Designing a minibinder against a Rieske domain-containing protein

The target is a Rieske domain-containing protein from Gammaproteobacteria.

Target sequence: MSMASNAERSEALEWFDIAGVDDIIPGTGAPARLGDKQIAVFRDKTNIYAIDNLDPFSDANVLSRGLLADMKGRICVASPVYKQHFCLKTGECLEDATVNVRAYPVTLRDERILVGIAE

Starting binder: MELEYLDKEEQYEIKKEQLKEWLKEEIEEEGYDPDEPFEVLEEILEKYGLIDDDEDFYYEVFEEVEEEMR

Predicted structure:
């Protein structure tokens, strides 16, 4: 029952215009509030990523303050508190496979950042 | 739905302060050779996989940490 419910929810995305591309300095991240959610938006040289801002190890909304990293070809953020790496594409924690944060689809339209959130 | 204000100066300062804290921790734990001062920085960058296309940023921040610790 819960699996069918999750599959149906993952099929629909609502897209939110959160910022202009130039509002985020390359190499950095910033928080964005979308209702009750706080997400971390990161920009590297070529791409923009969005994940939950909540660090599950510290229970604090801090991932946007982390440092960008490449770990064996995976683009990540290293959390400011305990330095775990979260893959910006998948939300996986590289140090603990049982831990994930949510990664959100991002698209660019007319130099605006749109983040996709499941209904 | 509210877009949170994104202050570019604050984004940069947060990144800088975070890196300073990591550098200070590593220097205190491992020390550094004043004749090879950037070795500890390069070890941190490799250990945590840190990337930035502006390499001068990391070295400039490290120099500030050195002055703050002297």
């Amino acid at each position: 029952m819960s699996m069918a419910s999750n599959a149906e929810r993952s099929e629909a995305l609502e897209w939110f215009d959160i910022a202009g591309v130039d509002d985020i300095i390359p190499g950095t991240g910033a928080p964005a509030r979308l209702g009750d959610k706080q997400i971390a938006v990161f920009r590297d040289k070529t791409n923009i990523y969005a994940i939950d801002n909540l660090d599950p190890f510290s229970d604090a909304n801090v991932l946007s303050r982390g440092l960008l990293a490449d770990m064996k070809g995976r683009i990540c953020v290293a959390s400011p508190v305990y330095k775990q790496h979260f893959c910006l594409k998948t939300g996986e924690c590289l140090e603990d496979a049982t831990v994930n944060v949510r990664a959100y689809p991002v698209t660019l339209r007319d130099e605006r950042i749109l983040v996709g959130i499941a209904e | 739905m509210e877009l949170e204000y994104l202050d570019k100066e604050e984004q940069y300062e947060i990144k800088k302060e975070q890196l300073k804290e990591w550098l200070k921790e590593e220097i205190e734990e491992e020390g550094y050779d004043p004749d090879e001062p950037f070795e500890v920085l390069e070890e941190i960058l490799e250990k945590y996989g840190l990337i930035d296309d502006d390499e001068d940023f990391y070295y400039e921040v490290f120099e500030e940490v050195e002055e703050e610790m002297r």

The structures and binding effects described here, however plausible, are computed rather than measured.

Is K15T/Q18G/W22D likely to gain or lose affinity against the starting binder, our first template? It is predicted to lose a great deal. In the template's first helix, Lys15 hydrogen-bonds to the backbone of target Gly27, while Gln18 and Trp22 cover target Leu67. The variant has no reliable pose. Stripping cover from a hydrophobic patch may explain this, though no single substitution can be blamed.

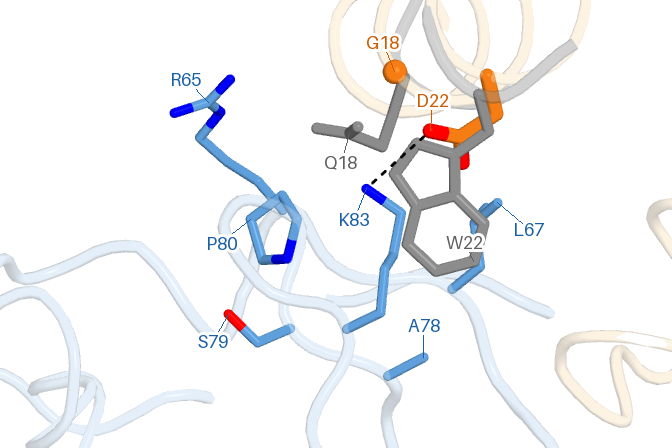
W22D and Q18G near target Leu67, Pro80 and Lys83, with old side chains gray, new ones orange and target residues blue. Throughout, dashed lines are the polar contacts of just the one model drawn; the description keeps to bonds found in a majority of the models.

Can L3I/Q18R/W22Y out-bind the template? No, the prediction is a tie. Binder Ile3 stays against target Ile18. On the helix, Arg18 and Tyr22 still cover target Leu67, suggesting that this patch accepts other sizeable side chains.

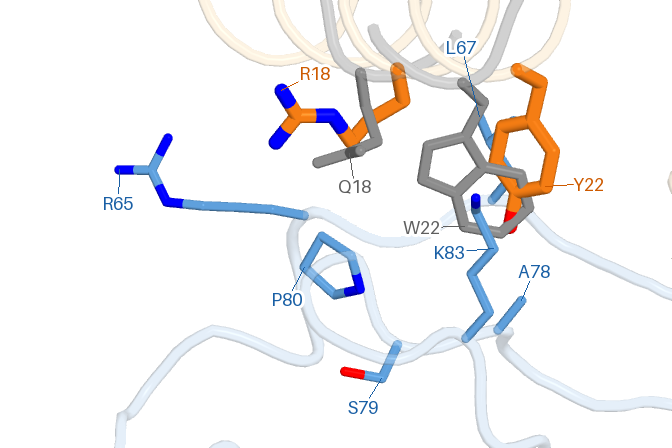
W22Y and Q18R beside target Arg65, Leu67 and Lys83.

What does M1L/L3R do to binding? Very little, in the model. The binder's N-terminal tail gives up its packing on target Phe16, Leu34, Ile18 and Ala19, so those contacts apparently contribute little at this stage.

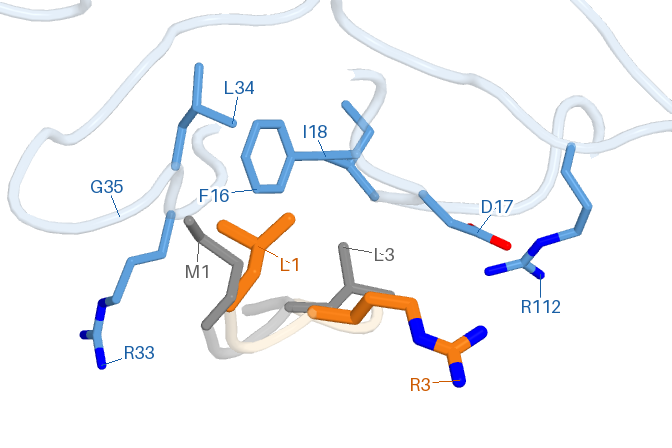
M1L and L3R near target Phe16, Ile18 and Leu34.

Is binding impaired by K8P/Q11L/I51L? Yes, severely, according to the prediction. Binder Lys8 and Gln11 hydrogen-bond to the target backbone at Asp22, Asp23 and Ile25, and Gln11 also bonds to Thr28. Proline and leucine side chains cannot replace these bonds. Since binder Leu51 keeps its predecessor's contacts, the helix substitutions are the likelier cause.

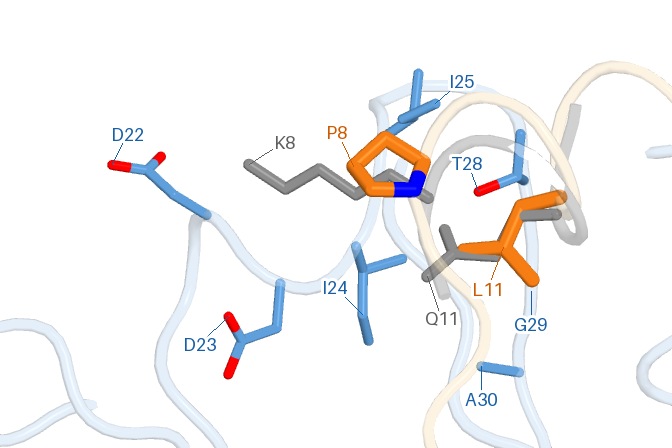
Q11L and K8P near target Asp22, Asp23, Ile25 and Thr28.

What happens if we go with G49V? Predicted binding gets much weaker. Gly49, in the loop after the binder's second helix, pairs its backbone with target Asp70. Val49 pairs with target Leu68 instead, and binder Lys47 takes over Asp70. The loop has slipped out of register, perhaps because a beta-branched residue fits its original shape poorly.

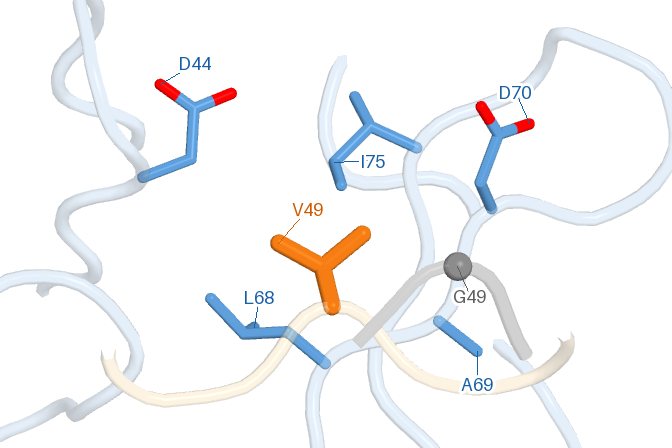
G49V beside target Leu68, Ala69 and Asp70, with the old binder laid onto the new pose.

Is E2N/E4L likely to gain or lose affinity? It is predicted to gain a great deal, and becomes the template. Binder Glu2 only grazed the target, and Glu4 lay on its Pro31. Now Asn2 hydrogen-bonds to target Asp23, and Leu4 nestles against Ala19, Asp23 and Val41. Between them, binder Leu3 pairs its backbone with target strand residues Ile18 and Arg33. Replacing both acids probably lets the tail settle onto this partly hydrophobic, partly acidic surface.

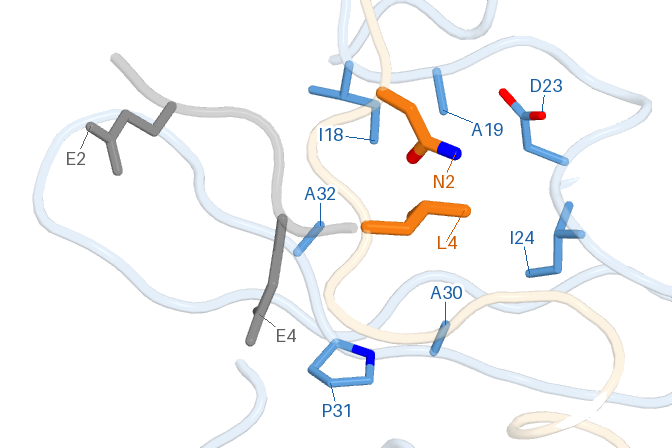
E4L and E2N near target Ala19, Asp23 and Pro31.

Can G49N out-bind the template? No, they are predicted to be level. Binder Asn49 preserves the backbone bond to target Asp70 and adds contact with Met71, to no evident benefit.

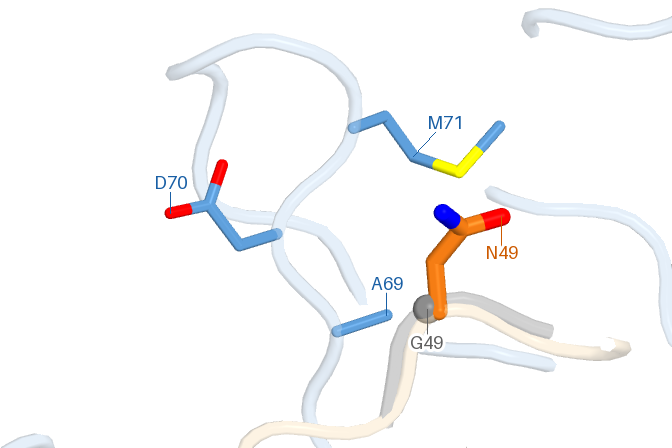
G49N beside target Asp70 and Met71.

How does L4M affect binding? It has no real predicted effect. Binder Met4 keeps target Ala19 and Asp23, trading Val41 for Ile24, Ala30 and Ala32. Either flexible hydrophobic side chain seems to suit this pocket.

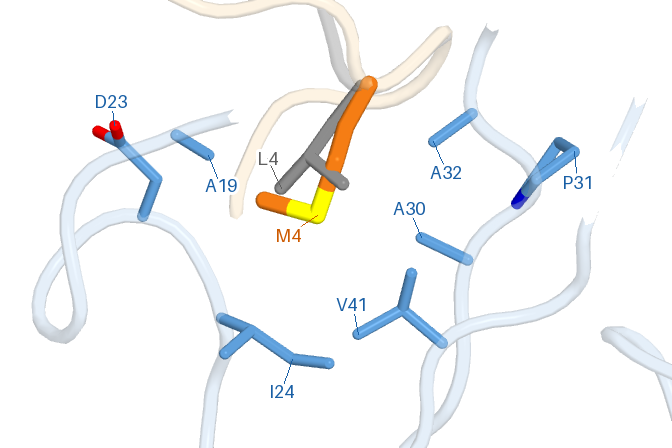
L4M among target Ala19, Ile24, Ala30 and Ala32.

Is binding impaired by L4I/I51L/Y59K? Yes, the model has it weaker. Binder Ile4 shifts from target Asp23 and Val41 toward Ile18 and Ala32, and the tail loses its bond to target Arg112. Binder Leu51 keeps the same contacts, and position 59 stays clear of the target. Isoleucine's branching may unsettle the tail, but it is not tested alone.

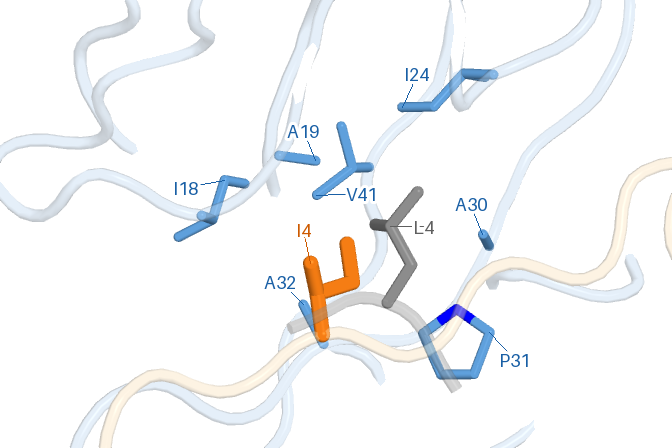
L4I near target Ile18, Ala19 and Ala32.

What happens with G49K? Predicted binding improves, and the template now carries Lys49. It keeps the backbone bond to target Asp70 and rests on Met71. Asparagine did the same without a gain, so contacts alone do not explain this. Positive charge near Asp70 may help, although no salt bridge appears.

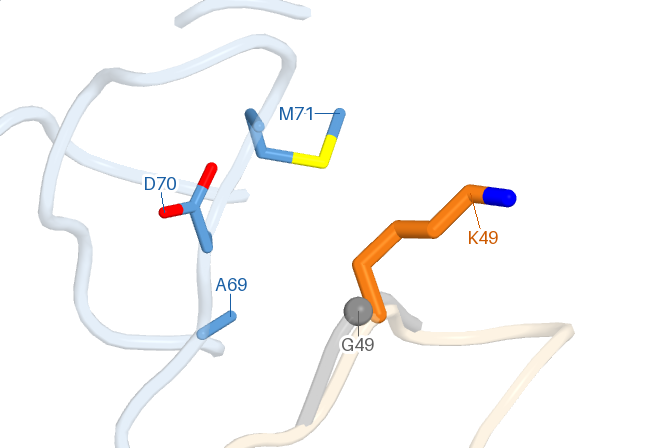
G49K beside target Asp70 and Met71.

Is Q18T/W22F/I51K likely to gain or lose affinity? A gain is predicted, and all three join the template. Binder Thr18 adds a hydrogen bond to the backbone of target Arg65, while Phe22 covers the same target residues as tryptophan: Leu67, Ala78, Pro80 and Lys83. Binder Lys51 retains the backbone bond to target Leu68 and adds a salt bridge to Asp44. Either new polar contact could account for the gain.

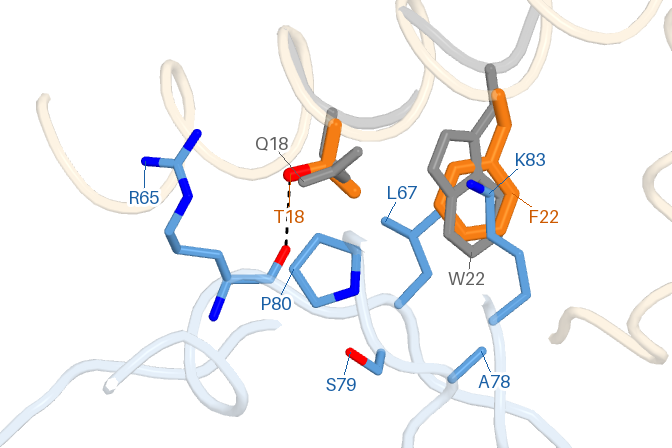
W22F and Q18T near target Arg65, Leu67, Pro80 and Lys83.

Can Y5D out-bind the template? No, it ties in the model. Binder position 5 loses its ring's packing on target Ala32, Arg33 and Gln38 but keeps its backbone bond to Pro31, which may be what matters.

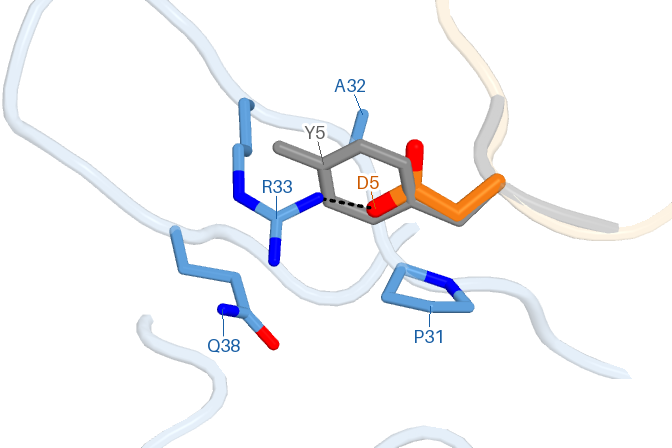
Y5D near target Pro31, Arg33 and Gln38.

What does M1Q/L6I do to binding? Predicted affinity holds. Binder residue 1 bonds to target Arg112 through its backbone, which glutamine does equally well, and binder Ile6 replaces leucine on target Ala30 and Pro31.

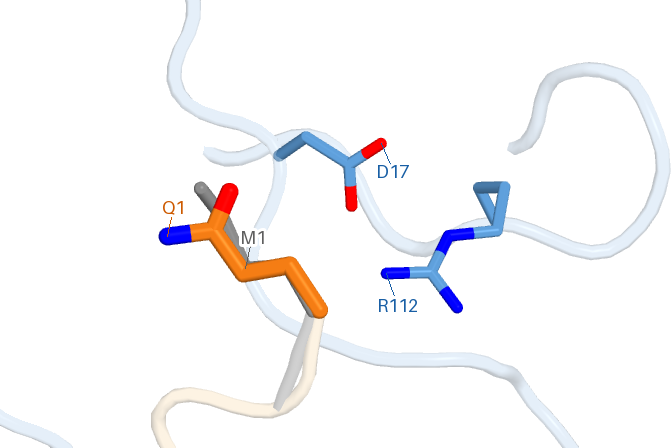
M1Q near target Asp17 and Arg112.

Is binding impaired by L4D/T18Q/Y48L? Yes, heavily, and no dependable pose is predicted. Binder Asp4 would put an acid into the pocket beside target Asp23, and Leu48 removes the ring lying on target Lys83 and His85. Binder Gln18 was tolerated in earlier templates, making the other two stronger suspects.

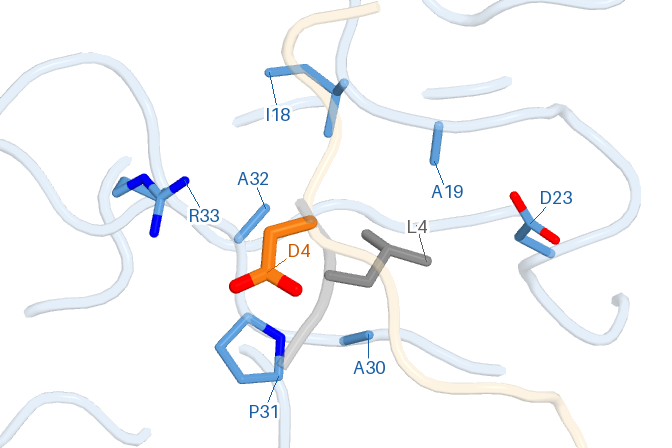
L4D near target Ala19 and Asp23, with the variant laid onto the earlier design's pose.

What happens if we make Y48D? Modelled binding gets much weaker. Binder Asp48 hydrogen-bonds to target His85 but loses the tyrosine's packing there and on Lys83. The following loop also loses contacts with target Leu67, Leu68 and Met71, suggesting that the ring helps hold it in place.

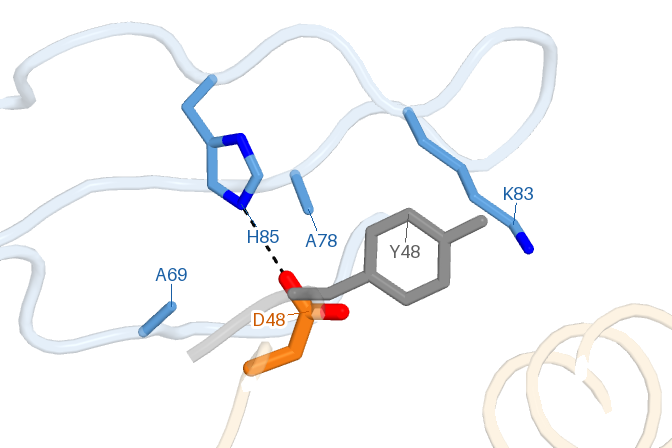
Y48D near target Lys83 and His85.

Is L6I alone likely to gain or lose affinity? Neither, the prediction says. Both binder side chains lie on target Ala30 and Pro31, a surface seemingly indifferent to their branching.

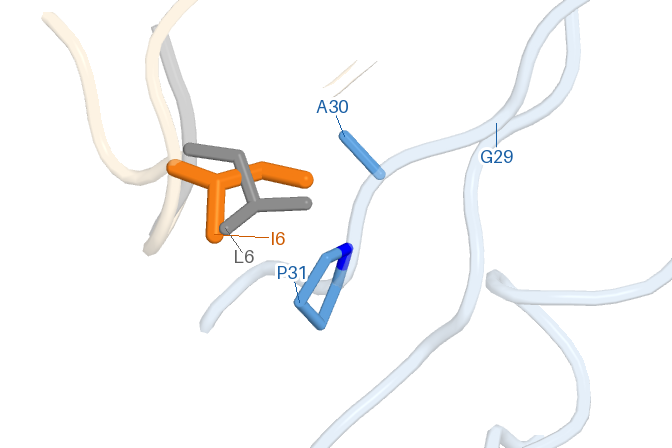
L6I beside target Ala30 and Pro31.

Can L3F/L6P/L19V out-bind the template? No, it is predicted to fall short. Binder Phe3 lacks leucine's backbone bonds to target Ile18 and Arg33, and Pro6 loses target Ala30, while Val19 still touches target Leu67. A loosened tail is the likely cost, and a new salt bridge from binder Glu21 to target Arg65 apparently cannot offset it.

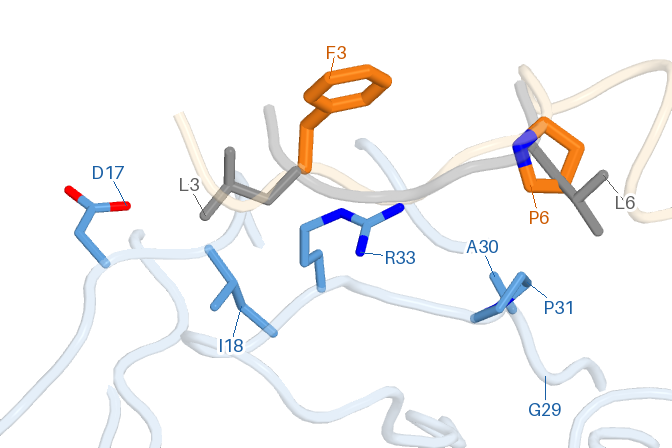
L3F and L6P near target Ile18, Pro31 and Arg33.

How does Q11M/L50G/D52E affect binding? The model has it far weaker, with no trustworthy pose. Binder Met11 cannot reproduce glutamine's hydrogen bonds to target Asp23, Ile25 and Thr28, and Gly50 removes a side chain from target Leu67. Either could matter more than changing binder Asp52, which only brushed target Gly27.

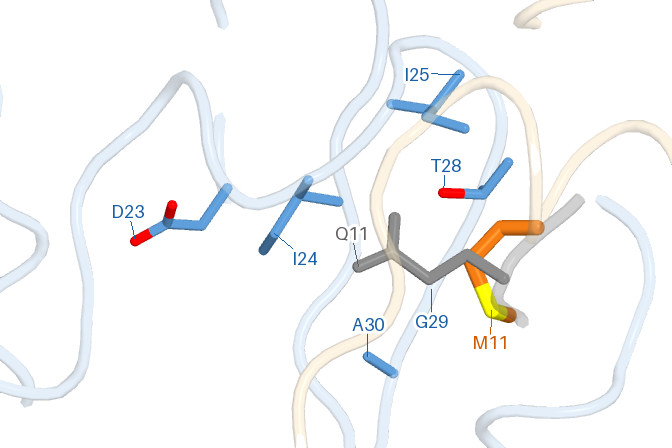
Q11M near target Asp23, Ile25 and Thr28, with the variant laid onto the earlier design's pose.

Is binding impaired by Y5D/K49G? Yes, it is predicted to weaken. Both binder positions keep their backbone bonds but lose their packing, on target Pro31 and its neighbors and on Met71, respectively. Y5D alone was neutral, so the likely cause is giving up Lys49, consistent with its earlier benefit.

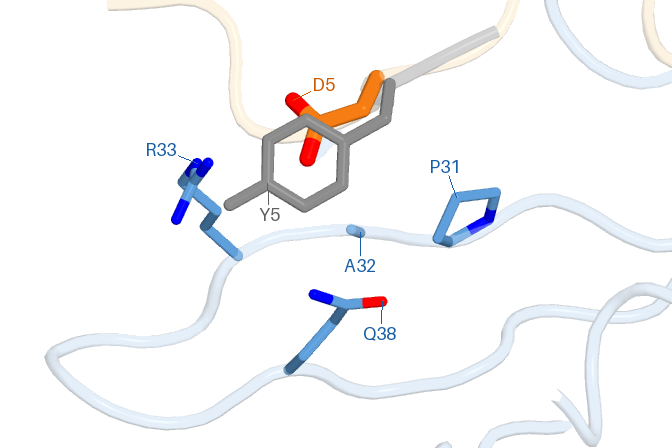
Y5D near target Pro31, Ala32 and Arg33.

The best design carries E2N/E4L/Q18T/W22F/G49K/I51K and is predicted to bind far better than the start, with a confidently modelled interface.

Final binder: MNLLYLDKEEQYEIKKETLKEFLKEEIEEEGYDPDEPFEVLEEILEKYKLKDDDEDFYYEVFEEVEEEMR

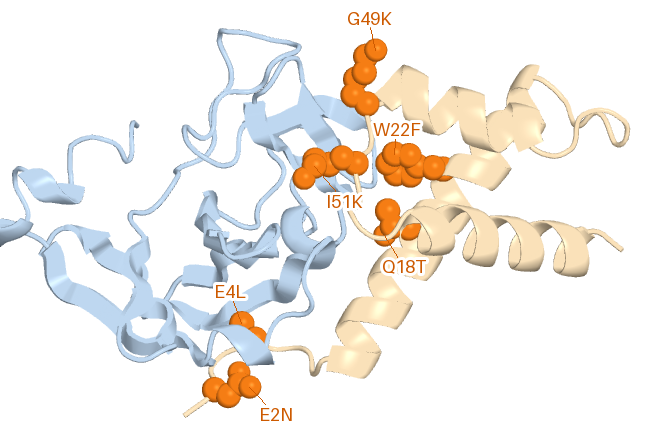
The final complex, with the target pale blue, the binder pale orange and side chains that differ from the start as orange spheres.

The predictions favor a binder whose tail pairs its backbone with target Ile18, Pro31 and Arg33, with asparagine at binder position 2 and leucine or methionine at 4. Binder positions 1, 5 and 6 are more forgiving. In the first helix, they favor hydrogen-bonding side chains, Lys8 and Gln11, facing target residues 22 to 28, and Thr18 with an aromatic residue at 22 over target Leu67. Farther along, they favor binder Tyr48 against target Lys83 and His85, Leu50 on target Leu67, and lysines at 49 and 51 near target Asp70 and Asp44.

The clearest things to avoid in the binder are valine at 49 and aspartate at 48, each predicted to be very costly alone. Evidence from combined substitutions also argues against acids at 4 or 22, hydrophobic replacements for Gln11, prolines at 6 or 8, and glycines at 18 or 50.